A methionine lies on a strand of our target, a transcriptional regulator from Planctomycetota, in a site that also takes in a helix and several positively charged side chains. Every structure and binding outcome here comes from computing and assessing modelled interfaces, with nothing measured.

Target sequence: MLDLDLAVLDGHPEWRQVLLAYNDDIDSVILTDPETADFVARGFRPRIREVDNVPADQMTRVHGKLIAHGLLQVEITGRTGGMLYQLTAIGRRACLRLAGAVEEESLELASA

Starting minibinder: SEEEKEEKFEKLKEEALERMLEVSKERGIDEEFLKKFKEILLDQAVAAALNPSKRERLMYYIRLFMKAAGISHKELMEIFGDFLEELEKV

The predicted pose of the binder on its target:
């Protein structure tokens, strides 16, 4: 039921790295803009431009691939800083499987 | 091949974005907005090339650019027309 996205990630470590980066602890991001803070608390965040072990010139291709496969999505709020990215439900489930079974329970509460 | 299709699509995408940047500078559009919007448009263009269901979302962002830049539909097609034609072939 929830394993349809894993074959596309096999053989693409850079896709996995970027996907997991969007699942990282966003609570540690310190935001001075109240408008942006609300979206971040709901799982939206600014586009990630740097990920360990992913060349910067590959980031557009990886983002596009993740969006194409329904793992990542973009929202525009109409504000200067309102171009934000979020994992889809499928993307979050892919991250849970990549992180292993132990992480599934802690992420279940966040996806509600 | 699929690699050749992606390469051609990338080229047309870059050409459209160059035209978009030129028109935006001539119209005095905010450069910071344009940089962020370029990133989104590029990501969505890659997605639309691989997944036809993402084409409507790409068109949504292109129309947002038209409104933000204050350009006509004719100008929009001058910037993006070739790119959009190639997208339909994929």
């Amino acid at each position: 039921m929830l394993d349809l996205d894993l074959a596309v990630l096999d053989g693409h470590p850079e896709w996995r790295q970027v996907l997991l980066a969007y699942n990282d602890d966003i609570d540690s991001v310190i935001l001075t803009d109240p408008e942006t803070a609300d979206f971040v608390a709901r799982g939206f965040r600014p586009r990630i431009r740097e990920v360990d072990n992913v060349p910067a010139d590959q980031m557009t291709r990886v983002h596009g691939k993740l969006i194409a496969h329904g793992l990542l999505q973009v929202e525009i709020t109409g504000r200067t800083g309102g171009m934000l990215y979020q994992l889809t439900a499928i993307g979050r489930r892919a991250c849970l499987r990549l992180a292993g079974a132990v992480e599934e329970e802690s992420l279940e509460l966040a996806s509600a | 091949s699929e690699e050749e299709k992606e390469e051609k699509f990338e080229k047309l995408k870059e050409e459209a974005l160059e035209r978009m940047l030129e028109v935006s500078k001539e119209r005095g559009i905010d450069e910071e907005f344009l940089k962020k919007f370029k990133e989104i448009l590029l990501d969505q263009a890659v997605a639309a090339a691989l997944n036809p269901s993402k084409r409507e979302r790409l068109m949504y962002y292109i129309r947002l650019f038209m409104k933000a830049a204050g350009i006509s539909h004719k100008e929009l097609m001058e910037i993006f027309g070739d790119f959009l034609e190639e997208l339909e072939k994929v």

Each design modifies the baseline, the best binder so far. Swapped residues always belong to the binder, and the partners they touch belong to the target.

Problem: Do E10->K, I40->T and A47->V reduce affinity? E10 grazes the target's R61. On binder helix 2, I40 rests against V74, M83 and Y85, and A47 against G64, I67 and A68.

Solution: Yes, predicted affinity falls sharply. T40 hydrogen-bonds to Y85 but leaves V74, the binder shifts, and its L50 and N51 lose target A68. Branched valine may crowd the target helix, though no swap is isolated.

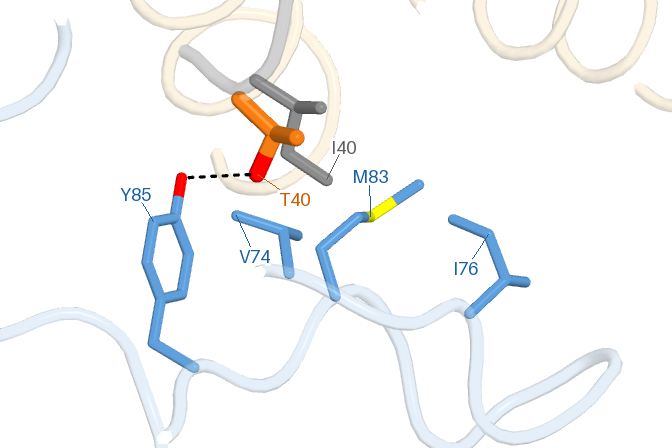
I40->T beside target V74, M83 and Y85, with the old side chain gray, the new orange and target residues blue. The close-ups each come from a single predicted structure, whose polar contacts are dashed; the text follows the consensus of the predictions, so the two can differ.

Problem: What happens to binding with K36->E, I40->A and K54->Q? K36 skims R49, G81 and M83, I40 covers V74, M83 and Y85, and K54 leans on A68.

Solution: Nothing really; predicted binding is roughly unchanged, and the baseline stays. A40 keeps only M83, while E36 and Q54 hydrogen-bond to the backbones of M83 and I67, perhaps offsetting the lost packing.

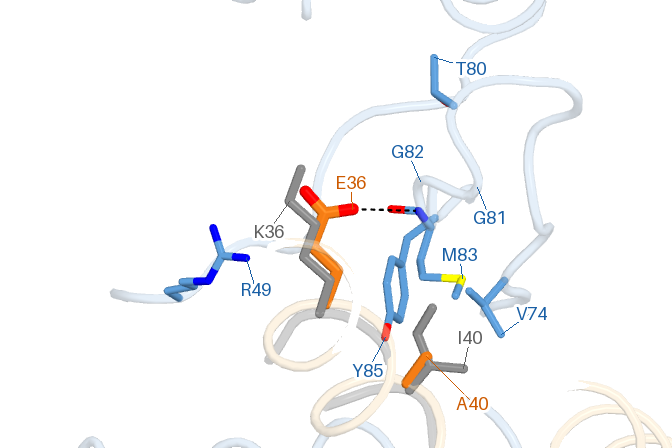
I40->A and K36->E near target R49, V74, M83 and Y85.

Problem: Characterise the outcome of L42->T, A47->Y, L50->K and N51->W. L42 brushes T60, A47 and L50 lie along the target helix, and N51 hydrogen-bonds to A68's backbone.

Solution: Severely impaired binding is predicted. No reliable pose emerges, so the new contacts are unknown. Tyrosine plausibly cannot fit where alanine meets G64.

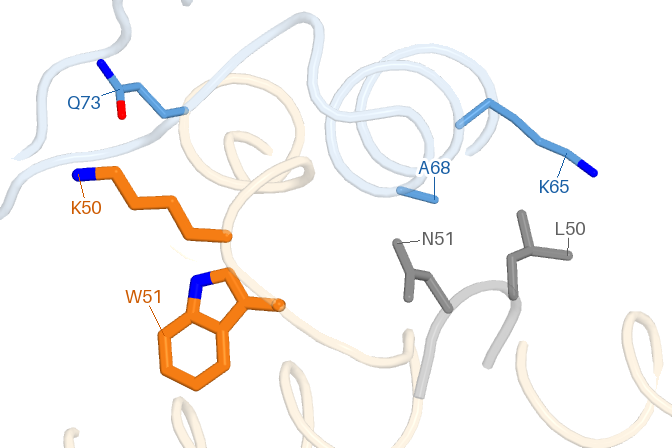
L50->K and N51->W, overlaid on the earlier pose, near target K65, A68 and Q73.

Problem: Do K36->T, E39->M and L50->E reduce affinity? K36 lightly touches M83, E39 forms salt bridges with R47 and R49, and L50 contacts K65 and A68.

Solution: Yes, they reduce modelled affinity. T36 meets M83 and E50 pairs with K65, but M39 merely rests against R47. Losing the acid between the target's arginines probably outweighs those gains.

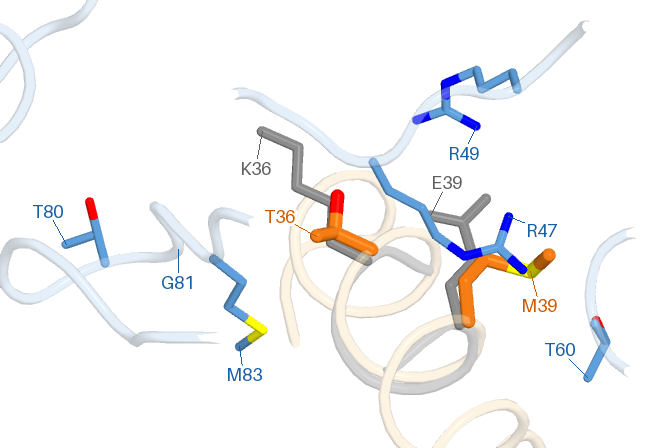
E39->M and K36->T near target R47, R49 and M83.

Problem: What happens if we choose E6->R and E10->K? On binder helix 1, E6 pairs with R61 and E10 just reaches it.

Solution: Computed binding hardly moves, and we keep the baseline. Neither new residue holds a contact, suggesting that this salt bridge matters little in the starting design.

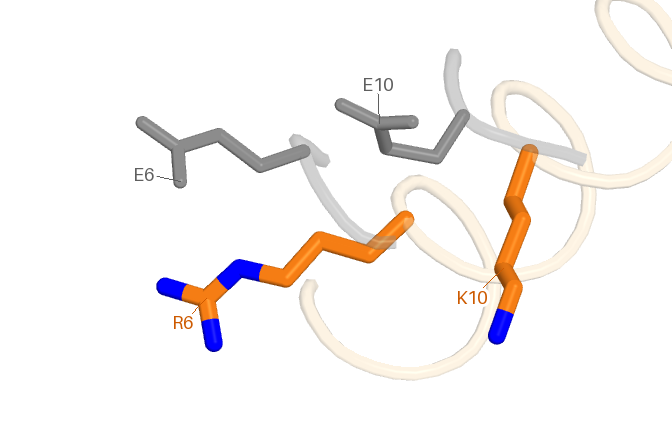
E6->R and E10->K, with the old binder overlaid on the new pose.

Problem: Characterise the outcome of F37->L and L50->V. F37 sits against M83, and L50 against K65 and A68.

Solution: Improved binding is predicted, and both swaps enter the baseline. L37 only grazes M83, while V50 keeps both partners. Smaller hydrophobic residues may fit more comfortably, but the contacts do not explain the gain.

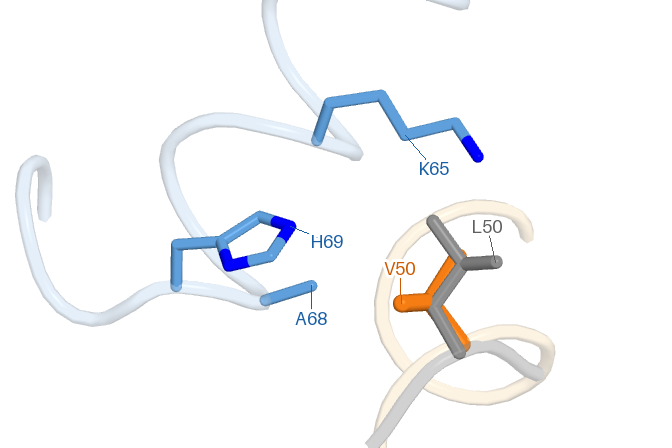
L50->V beside target K65, A68 and H69.

Problem: Do K35->E, L37->Q, D43->N and V50->H reduce affinity? K35 lies against like-charged R49, L37 near M83, and V50 on K65 and A68. D43 pairs with R47, touches H63 and hydrogen-bonds to Y85.

Solution: Yes, predicted affinity drops greatly, and the binder cannot be placed with confidence. Neutralising the well-connected D43 is a plausible cause, although two hydrophobic positions also turn polar.

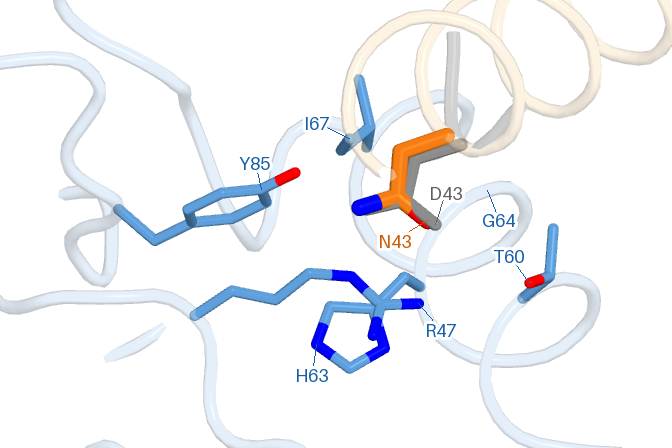
D43->N, overlaid on the earlier pose, near target R47, H63 and Y85.

Problem: What happens with K13->M, Q44->L and A68->V? Q44 brushes I67, while the binder's K13 and A68 have no lasting target contact.

Solution: Predicted binding improves, and all three swaps carry forward. L44 settles onto I67, and binder E2 and E6 gain salt bridges to K65. M13 and V68 remain out of contact. Matching leucine to hydrophobic I67 likely helps, though its share is not isolated.

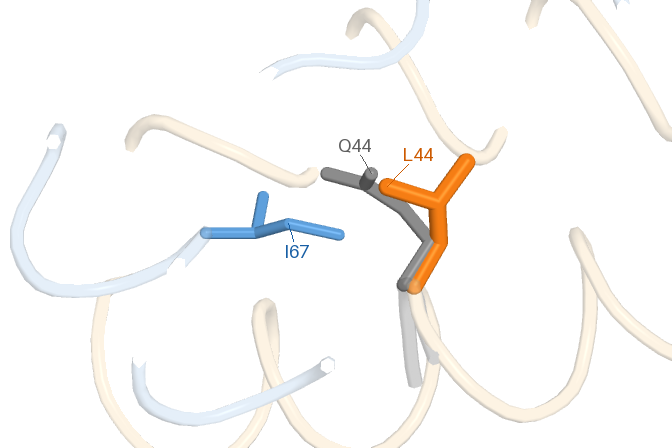
Q44->L beside target I67.

Problem: Characterise the outcome of I40->A, V46->L and Y61->N. I40 covers V74, M83 and Y85, and V46 meets R61 and G64. Y61, on binder helix 3, touches V74 and hydrogen-bonds to G82's backbone.

Solution: Impaired binding is expected. A40 retains only M83, L46 only R61, and N61 moves to I76. Thinner coverage of the target's hydrophobic strands may be responsible.

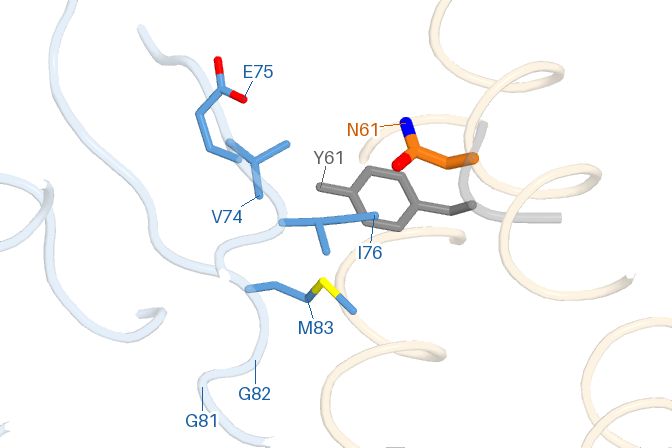
Y61->N near target V74, I76 and G82.

Problem: Do E3->I, E6->D, E10->D and Y60->R reduce affinity? E3 has no regular partner, E6 pairs with K65, E10 pairs with R61, and Y60 rests on I76.

Solution: Yes, computed affinity declines. Both aspartates pair with R61, I3 and R60 hold no contact, and binder E2 releases K65. Losing the salt bridges to K65 may contribute.

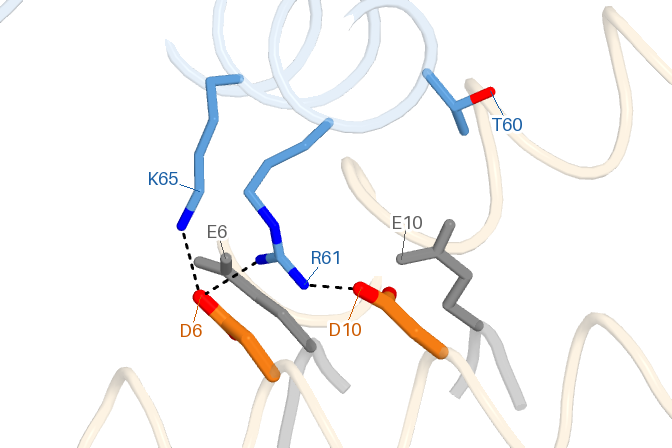
E6->D and E10->D near target T60, R61 and K65.

Problem: What happens with V46->I and Y60->R? V46 touches R61 and G64, and Y60 touches I76.

Solution: Predicted binding stays about level, so neither swap is kept. I46 preserves valine's contacts. R60 leaves I76, but binder Y61 takes up that contact, possibly compensating.

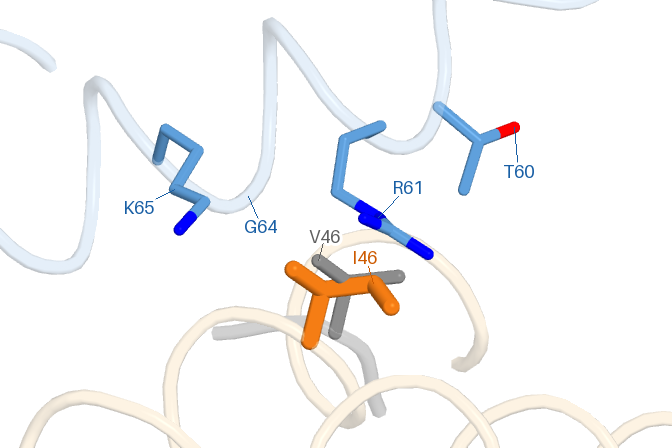
V46->I beside target R61 and G64.

Problem: Characterise the outcome of E2->Q, Y60->R, Y61->F and V90->L. E2 pairs with K65, Y60 meets I76, Y61 engages V74 and G82, and V90 has no stable partner.

Solution: Improved binding is predicted, making this the baseline. F61 spreads across V74, E75, I76 and M83, while binder R60 and R57 form salt bridges with E75. Q2 and L90 hold no contact. Removing the hydroxyl may let the ring settle onto the strands as the arginines engage, but the swaps share the credit.

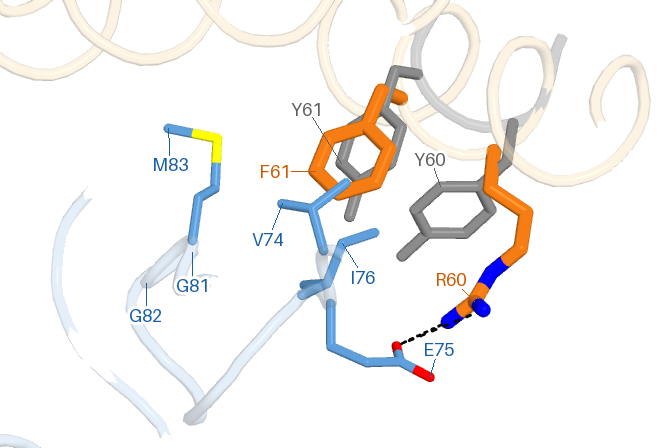
Y61->F and Y60->R near target V74, E75, I76 and M83.

Problem: Do E6->W, F33->N, L37->F and R57->A reduce affinity? E6 pairs with K65, and F33 and L37 touch M83. R57 pairs with E75 and hydrogen-bonds to V74's backbone.

Solution: Yes, the predicted loss is large. W6 lies against K65 without a salt bridge and F37 keeps M83, but N33 and A57 disengage. The damage probably accumulates across all three binder helices.

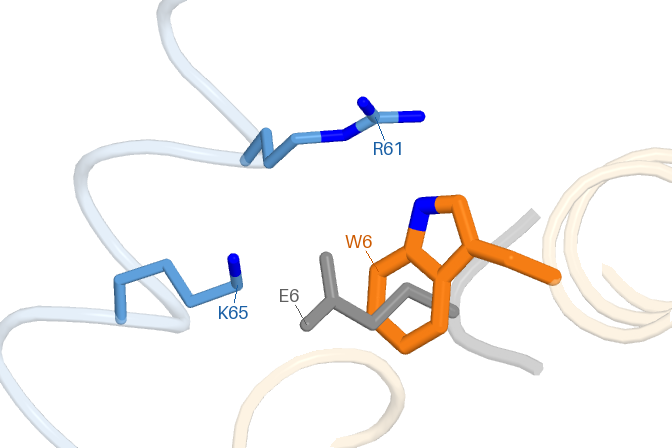
E6->W beside target R61 and K65.

Problem: What happens if we go with E6->L and F33->H? E6 forms a salt bridge with K65, and F33 leans on M83.

Solution: Modelled binding gets weaker. L6 turns to R61 and H33 to G81, and binder L64 also loses M83. Either the missing charge pair or the less enclosed methionine could account for it.

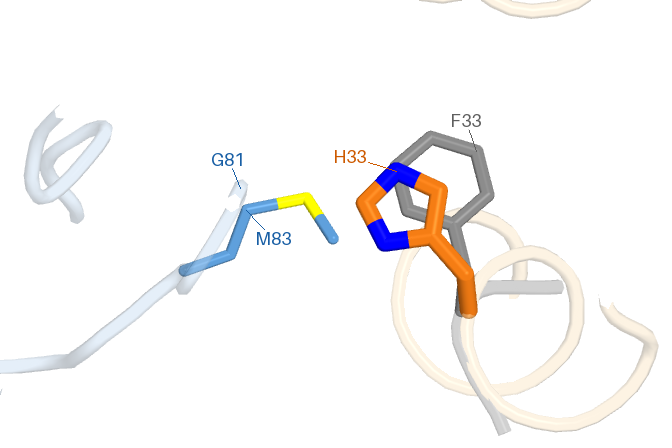
F33->H beside target G81 and M83.

Problem: Characterise the outcome of L37->W, E39->D and R57->K. L37 touches M83, E39 lies along R47 and pairs with R49, and R57 holds V74 and E75.

Solution: Impaired binding is predicted. D39 and K57 retain the salt bridges, and W37 reaches I76 as well as M83, but binder F33 and L64 lose M83. Bulky tryptophan may displace its neighbours.

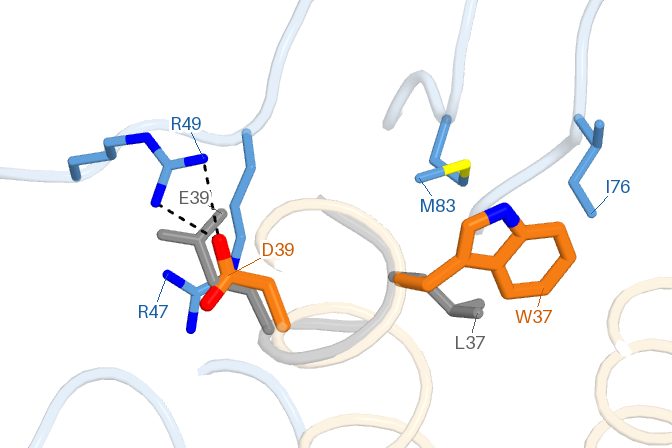
E39->D and L37->W near target R47, R49, I76 and M83.

Problem: Do L37->V, E39->Q and I40->D reduce affinity? L37 meets M83, E39 contacts R47 and R49, and I40 covers V74, M83 and Y85.

Solution: Yes, they lower predicted affinity. V37 loses contact, and Q39 trades its salt bridge for a hydrogen bond to T60. D40 hydrogen-bonds to Y85 and M83's backbone, which probably fails to repay placing a charge in hydrophobic surroundings.

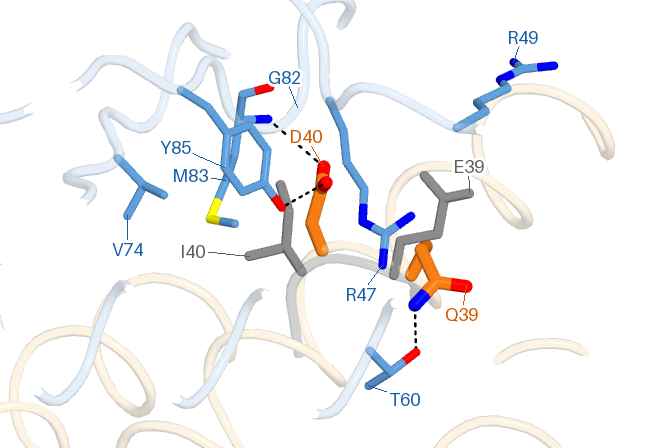
I40->D and E39->Q near target R47, R49, T60, M83 and Y85.

The best design carries E2->Q, K13->M, F37->L, Q44->L, L50->V, Y60->R, Y61->F, A68->V and V90->L. It is predicted to bind far better than the start, through a confidently modelled interface.

Final sequence: SQEEKEEKFEKLMEEALERMLEVSKERGIDEEFLKKLKEILLDLAVAAAVNPSKRERLMRFIRLFMKVAGISHKELMEIFGDFLEELEKL

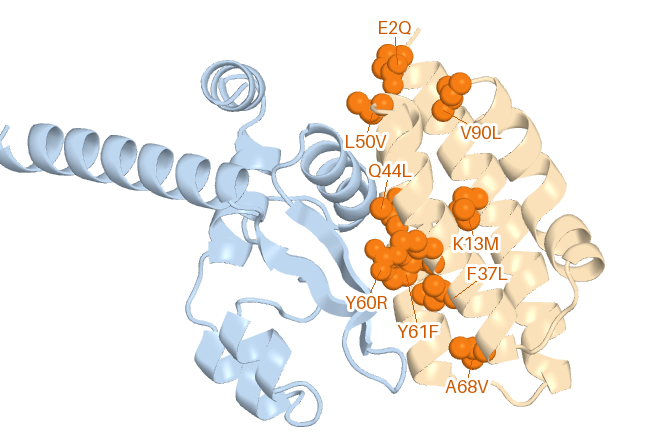
The final complex, with the target pale blue, the binder pale orange and the changed side chains as orange spheres.

So what does this target want? The predictions favor hydrophobic cover over its M83, V74, I76 and I67, supplied by binder F33, L37, I40, L44, F61 and L64. Against the target helix they favor compact side chains, with alanine at binder position 47 and valine at 50.

Around that core, they favor complementary charges: binder E39 and D43 facing target R49 and R47, and binder R57 and R60 facing target E75. Binder E6 and E10 pair with target K65 and R61, although the starting design tolerates reversing both charges.

Because the swaps come in groups, the cautions remain inferences. The predictions lean against enlarging binder position 47, placing tryptophan at 37, neutralising 39 or 43, and putting polar residues in place of the hydrophobic ones around the target's M83.